# Substitutions in a minibinder against FliJ

The target is the flagellar protein FliJ from Gammaproteobacteria.

Target sequence: MKQLNTLYKFELDKEQKASQALKAAELEYQQHQERLKNVSDYRLEYMKRLNQRSIEGIDSATFSHFHAFIAKLDNAAQQVRMAEHQAKALVETRKKQWLEQRRKIQAVELLRDKKLAALQLVANKQEQKMFDEIATQQFVRRRR

Starting binder sequence: MSRASRRARSQIRSTRRAIRRLRRRLRRGDLSPETRRAIRSDLDILELIVDVLLDFLAFVESS

Predicted structure:
Amino acid sequence: MKQLNTLYKFELDKEQKASQALKAAELEYQQHQERLKNVSDYRLEYMKRLNQRSIEGIDSATFSHFHAFIAKLDNAAQQVRMAEHQAKALVETRKKQWLEQRRKIQAVELLRDKKLAALQLVANKQEQKMFDEIATQQFVRRRR
Amino acid sequence: MSRASRRARSQIRSTRRAIRRLRRRLRRGDLSPETRRAIRSDLDILELIVDVLLDFLAFVESS
Repeated sequence: MKQLNTLYKFELDKEQKASQALKAAELEYQQHQERLKNVSDYRLEYMKRLNQRSIEGIDSATFSHFHAFIAKLDNAAQQVRMAEHQAKALVETRKKQWLEQRRKIQAVELLRDKKLAALQLVANKQEQKMFDEIATQQFVRRRR
Repeated sequence: MSRASRRARSQIRSTRRAIRRLRRRLRRGDLSPETRRAIRSDLDILELIVDVLLDFLAFVESS
């Protein structure tokens, strides 16, 4: 029982560390998702405002800045997309590691429960044997 | 000041705070090579985002 409790604590510590790693990976993934949405929103807002100015007539300097801005923005979006993809893959890896650790904890719990049930069964048999021996001794004494 | 300008300014401030935090982590010096590489990659992205937001702000405020 002492060795099994030590194993349980060891596996629980590993599970908690795996859980913390998973949560960190999920937060990183969410951050990149949010950045990608923000970049897309600014691209849309910029395109709306440029189209409005184009209808009203724009100078060549404004039009030249459009191409430079869109190139920067699309480069930023691509870098965020790559980071998002890598973060999603990391989330999946951490989830598999966490689930594996949970299965190990469940196995240790099952073994502990089995040993406790076996110990209780032995204790119950020993108690019944003691009561049977007491009754037999009392019966023998009364015969004579 | 427009709603777009206020939002962009707020986002520039928060992104610059994140950049400062990551630069401080790099200076501590007890990071694994993999963690250091990840932080440098994230810094590149955040600095590019700030550059894009500054261009957007200038465009919005020029009209």

Every structure and every change in binding described here is computed, not measured.

## Q11D

Binder Q11, in the first helix, rests against target Y42 and hydrogen-bonds to it. Before I order Q11D, is it predicted to hurt binding?

No, it is predicted to help greatly, and this variant becomes the parent sequence. D11 hydrogen-bonds to target N38 and Y42, and binder R7 gains contacts with both. The shorter, negative side chain may help position that arginine.

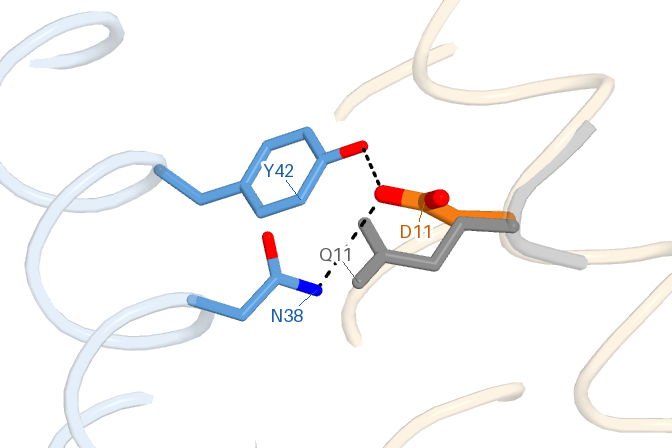
Q11D beside target N38 and Y42, with the old side chain gray, the new one orange and target residues blue. Throughout, dashed lines are the polar contacts of just the one model drawn; a bond that most other predictions lack is treated as absent in the text.

## D11E

Binder D11 hydrogen-bonds to target N38 and Y42. What happens to binding in the D11E variant?

Predicted binding falls sharply. E11 keeps both bonds and also lies against both residues, so lost contacts are not the explanation. Since glutamine and glutamate both trail aspartate, short length probably matters here.

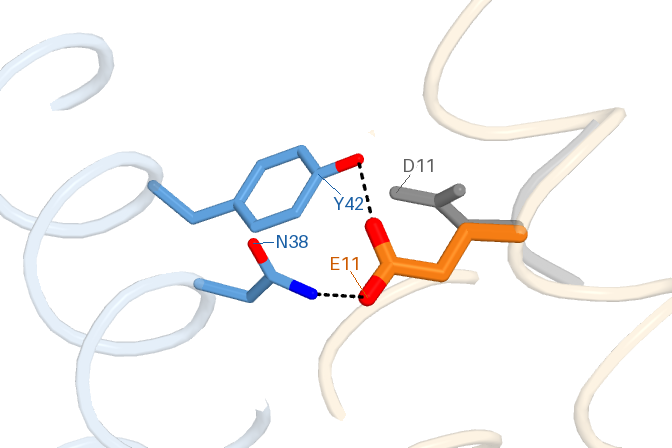
D11E with target N38 and Y42.

## R7A

Binder R7 forms a salt bridge with target D41, hydrogen-bonds to N38 and contacts Y42. Should I expect R7A to leave binding intact, or change it?

Expect a change, much for the worse. The variant has no reliable modelled placement, suggesting that the arginine anchors the first helix.

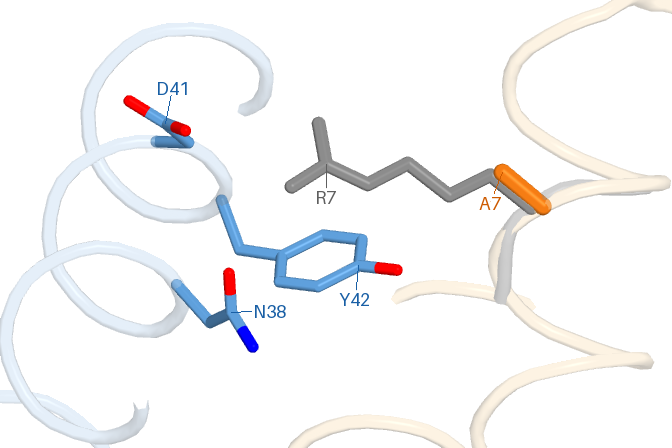
R7A with target N38, D41 and Y42.

## I45V and I49A

In the binder's second helix, I45 sits against target Q79, while I49 grazes target R35 and V80. Does the variant with I45V and I49A bind more tightly than the parent sequence?

No, predicted binding is far weaker, and no convincing bound arrangement emerges. Trimming both side chains may remove needed nonpolar surface, though their effects cannot be separated.

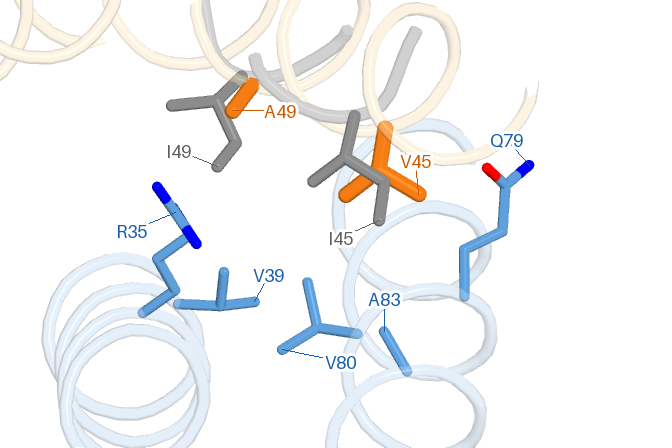
I45V and I49A with target R35, V39, Q79, V80 and A83.

## E34A and V60L

Binder E34 makes no lasting target contact, and binder V60 leans on target R49. Does the variant with E34A and V60L hold on more tightly?

Seemingly not; its modelled grip loosens greatly. L60 still meets R49 and A34 stays unengaged, but binder R7 and D11 lose their hydrogen bonds to target N38. Neither substitution can be singled out as the cause.

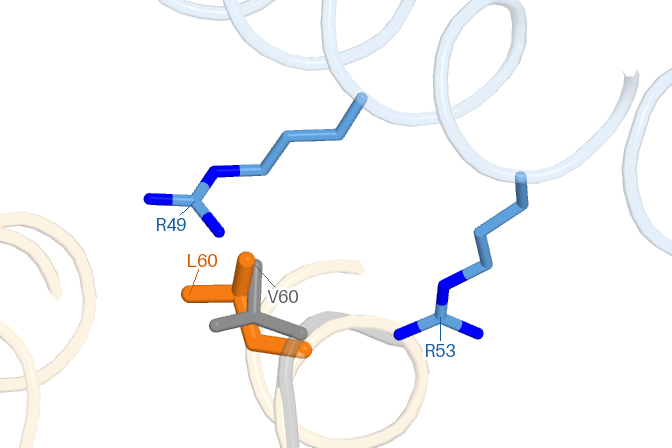
V60L with target R49 and R53.

## L53A

Binder L53, in the second helix, lies against target Y42. Before L53A goes on my order sheet, does it hurt binding?

Yes, predicted binding suffers. A53 still touches Y42, but binder R7, D11 and L48 lose contacts with target Y42, N38 and N75, respectively. Leucine's bulk may keep the surrounding interface seated.

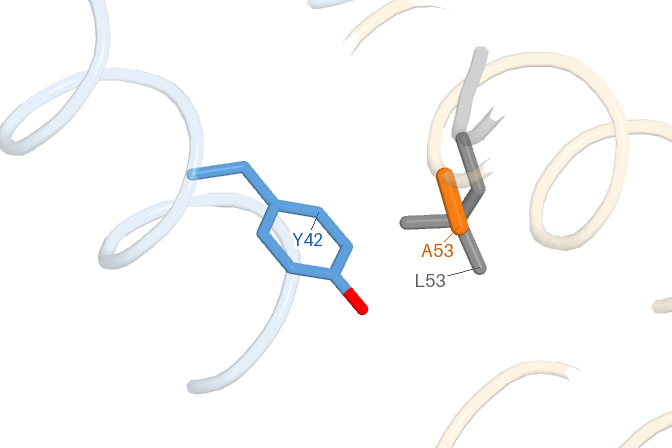
L53A with target Y42.

## I49L

Binder I49 only brushes target R35 and V80. What happens to binding in the I49L variant?

It is predicted to go up, and I49L joins the parent sequence. L49 settles against R35, although binder D11 loses its hydrogen bond to target N38. Leucine branches farther from the backbone, which may suit the nonpolar stem of that arginine.

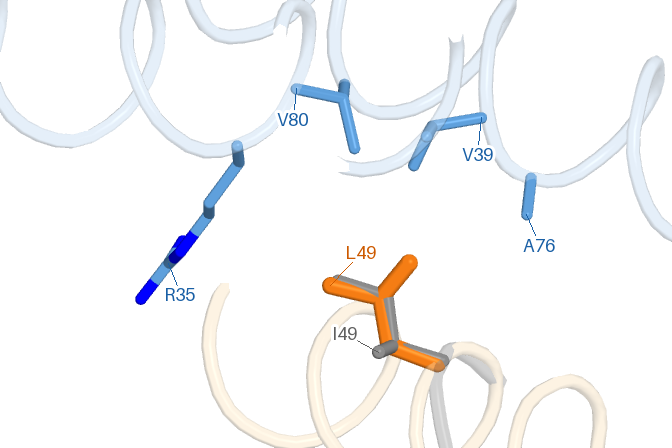
I49L with target R35, V39, A76 and V80.

## A8V and I45L

Binder A8 makes a backbone hydrogen bond with target Y42, and binder I45 contacts target Q79. Should I expect A8V with I45L to preserve binding, or change it?

Expect a large change for the worse. The binder relocates, with L45 on target Q106, A107 and L110, and V8 skimming target Q3. Binder A4 and R7 lose their contacts with target E45, N38 and D41. Either substitution might fit the original site poorly.

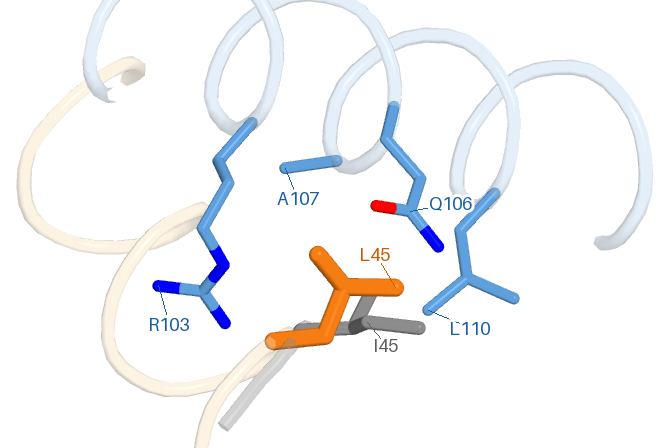
I45L with target R103, Q106, A107 and L110, the parent binder overlaid on the variant's pose.

## A4S

Binder A4, early in the first helix, touches target E45. Does the A4S variant bind more tightly than the parent sequence?

No, computed binding is weaker. S4 hydrogen-bonds to E45, but binder R7 loses its backbone hydrogen bond with target Y42. The new bond may not repay the cost of taking a hydroxyl out of water.

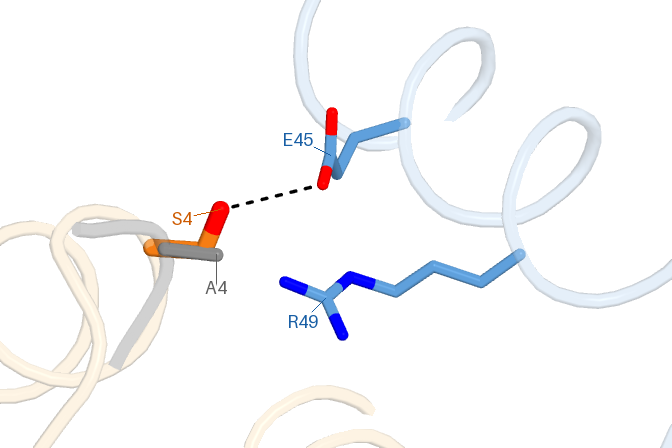
A4S with target E45 and R49.

## L48F

Binder L48, midway along the second helix, rests on target A76. Does the L48F variant hold the target more tightly?

Seemingly not; its predicted grip is far looser, and its position on the target is uncertain. A rigid aromatic ring is perhaps too large for this spot.

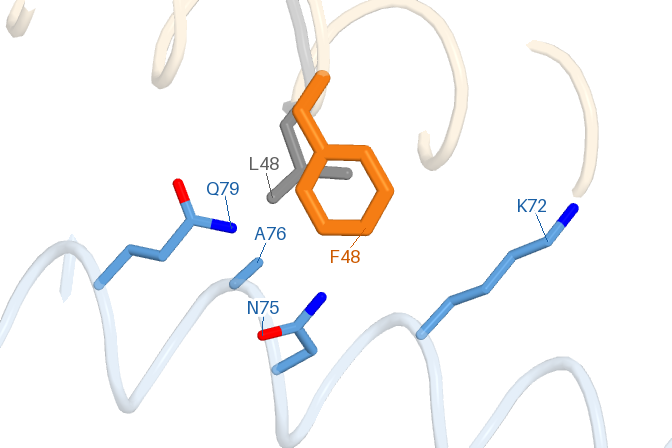
L48F with target K72, N75, A76 and Q79.

## S63Q

S63, the binder's terminal residue, lightly touches target R53. Before I order S63Q, does it hurt binding?

Yes, predicted binding suffers badly. Q63 hydrogen-bonds to target R49, while binder A8 and F59 lose backbone hydrogen bonds with target Y42 and R53, respectively. Reaching for R49 may pull the binder out of line.

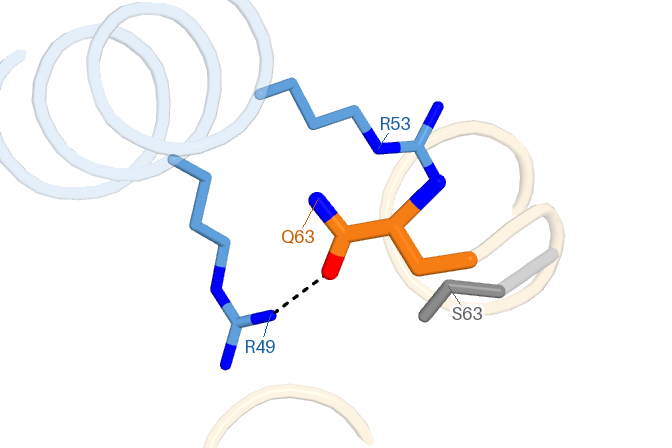
S63Q with target R49 and R53.

## A4S and S63Q

Binder A4 sits against target E45, and binder S63 just reaches target R53. What happens to binding when A4S and S63Q are combined?

It drops steeply in the prediction. S4 bonds to target E45 and Q63 to target R49, but hydrogen bonds disappear between binder R7 and target Y42, and from binder F59 and S62 to target R53. Neither substitution rescues the other.

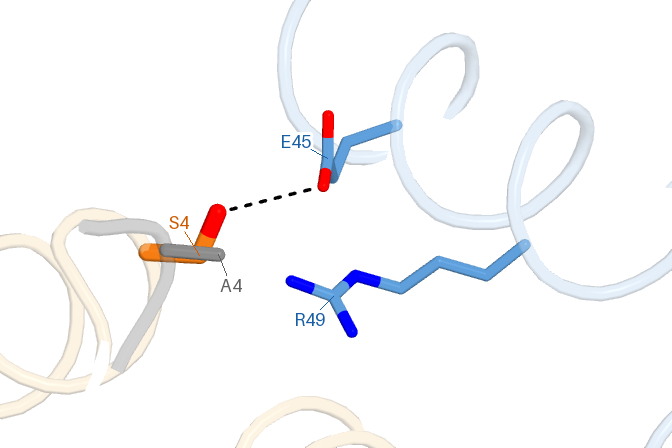
A4S with target E45 and R49.

## T15Y and D55E

Binder T15 has no stable target partner; binder D55 touches target F69 and forms a salt bridge with K72. Should I expect T15Y with D55E to leave binding intact, or change it?

Expect a change for the better; both enter the parent sequence. Y15 hydrogen-bonds to target N38, and E55 keeps the aspartate's partners. Binder L48, L49 and F59 gain contact with target Q79, V80 and F66, respectively, while binder D51 loses its bridge to K72. Longer reach may improve the seating, but the credit belongs to the pair.

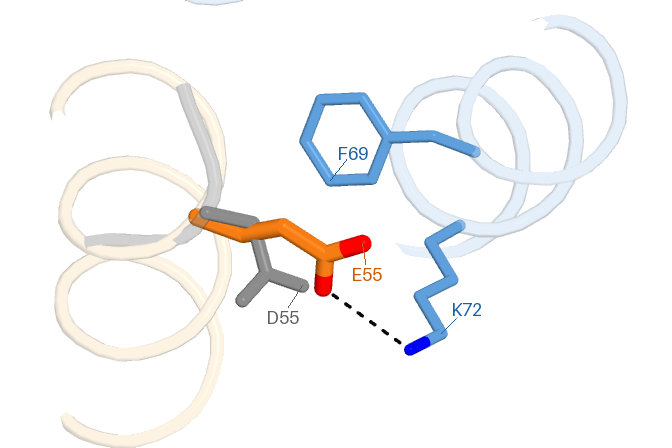
D55E with target F69 and K72.

## D42Q and S63Q

Binder D42 forms a salt bridge with target R35, and binder S63 now hydrogen-bonds to target R53. Does the variant with D42Q and S63Q bind more tightly than the parent sequence?

No, predicted binding is essentially unchanged, and neither substitution is kept. Q42 contacts target E28. Q63 lies against R53 instead of bonding to target R49, which may explain why it is tolerated here, though compensation by D42Q is also possible.

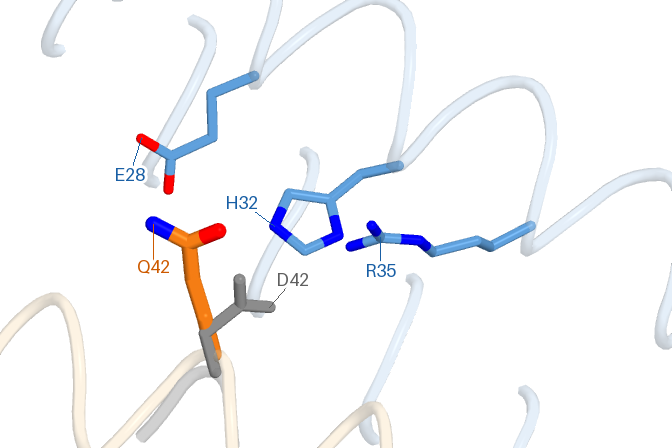
D42Q with target E28, H32 and R35.

## F56L

Binder F56 nestles among target Y42, E45, Y46 and F69. Does the F56L variant hold on more tightly?

Seemingly not; its computed grip weakens greatly. L56 retains only Y42 and Y46, and binder L48 leaves target Q79. Leucine probably cannot span this largely aromatic patch as the ring does.

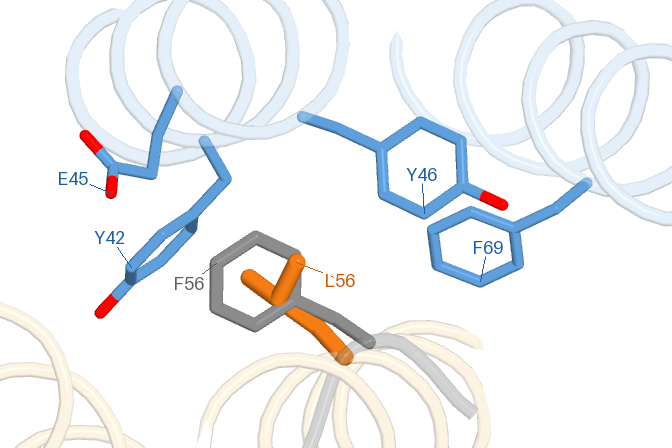
F56L with target Y42, E45, Y46 and F69.

## V60I

Binder V60, near the second helix's end, contacts target R49. Before V60I goes on my order sheet, does it hurt binding?

No, it is predicted to be essentially neutral, and valine stays. I60 meets the same arginine, so the extra carbon apparently adds little.

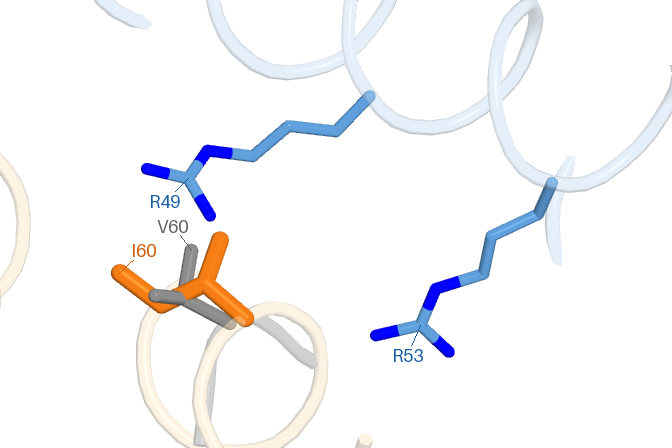
V60I with target R49 and R53.

## A18K

Binder A18, in the first helix, has no consistent target contact. What happens to binding in the A18K variant?

Predicted binding stays put, and alanine remains. K18 comes near the likewise positive target R35, but flexibility and surrounding water may soften the repulsion.

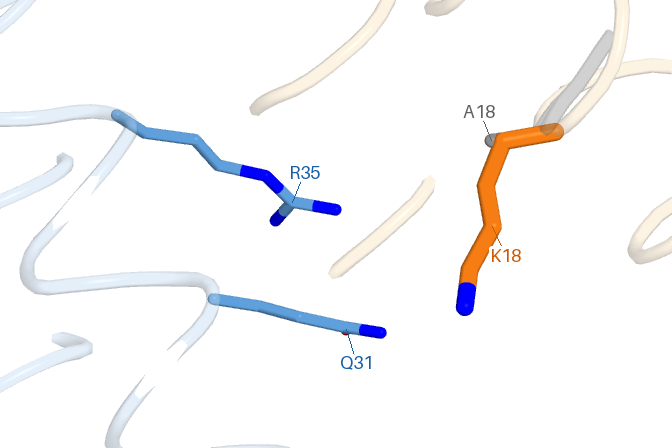
A18K with target Q31 and R35.

## D42L

Binder D42 pairs its charge with target R35. Should I expect D42L to leave binding intact, or change it?

Expect it to stay about intact; the parent sequence keeps D42. L42 makes only glancing contact with target E28, H32 and R35, which suggests that the lost salt bridge contributes little.

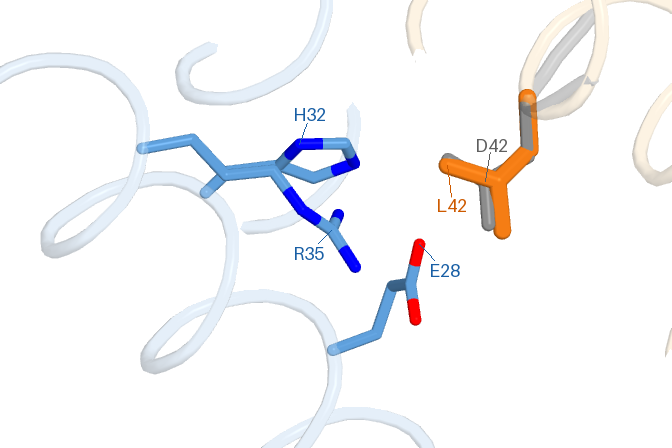
D42L with target E28, H32 and R35.

## What FliJ wants from a binder

The best design carries Q11D, T15Y, I49L and D55E, and is predicted to bind far better than the starting sequence.

Final binder sequence: MSRASRRARSDIRSYRRAIRRLRRRLRRGDLSPETRRAIRSDLDILELLVDVLLEFLAFVESS

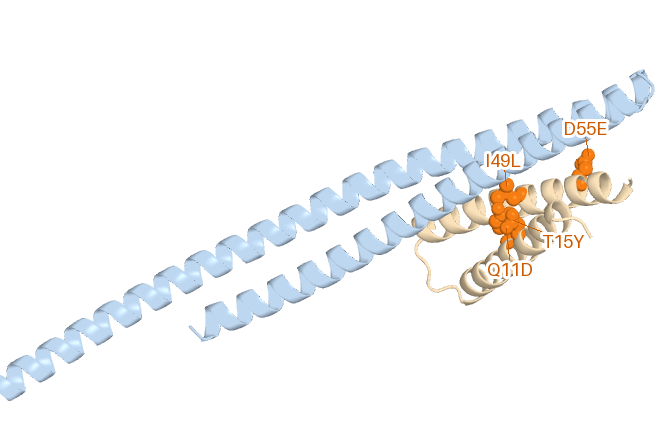
The final complex, with the target pale blue, the binder pale orange and side chains that differ from the start as orange spheres.

On the binder's first helix, the predictions favor a polar network facing target N38, D41 and Y42, with arginine at 7 and a short aspartate at 11. Alanine is preferred to serine at 4. Tyrosine at 15 is favored together with glutamate at 55 on the second helix.

Along that second helix, they favor a closely fitted nonpolar face: leucines at binder positions 48, 49 and 53, and phenylalanine at 56 among the target's aromatic rings. Binder F59 also makes broad contact, though it is never varied. Positions 18 and 42 appear tolerant, and 60 accepts isoleucine.

The predictions argue against shrinking binder R7, L53 or F56, lengthening D11, or placing a ring at 48. Glutamine at 63 is risky and depends on context. A new hydrogen bond is no guarantee of better predicted binding when existing contacts are lost with it.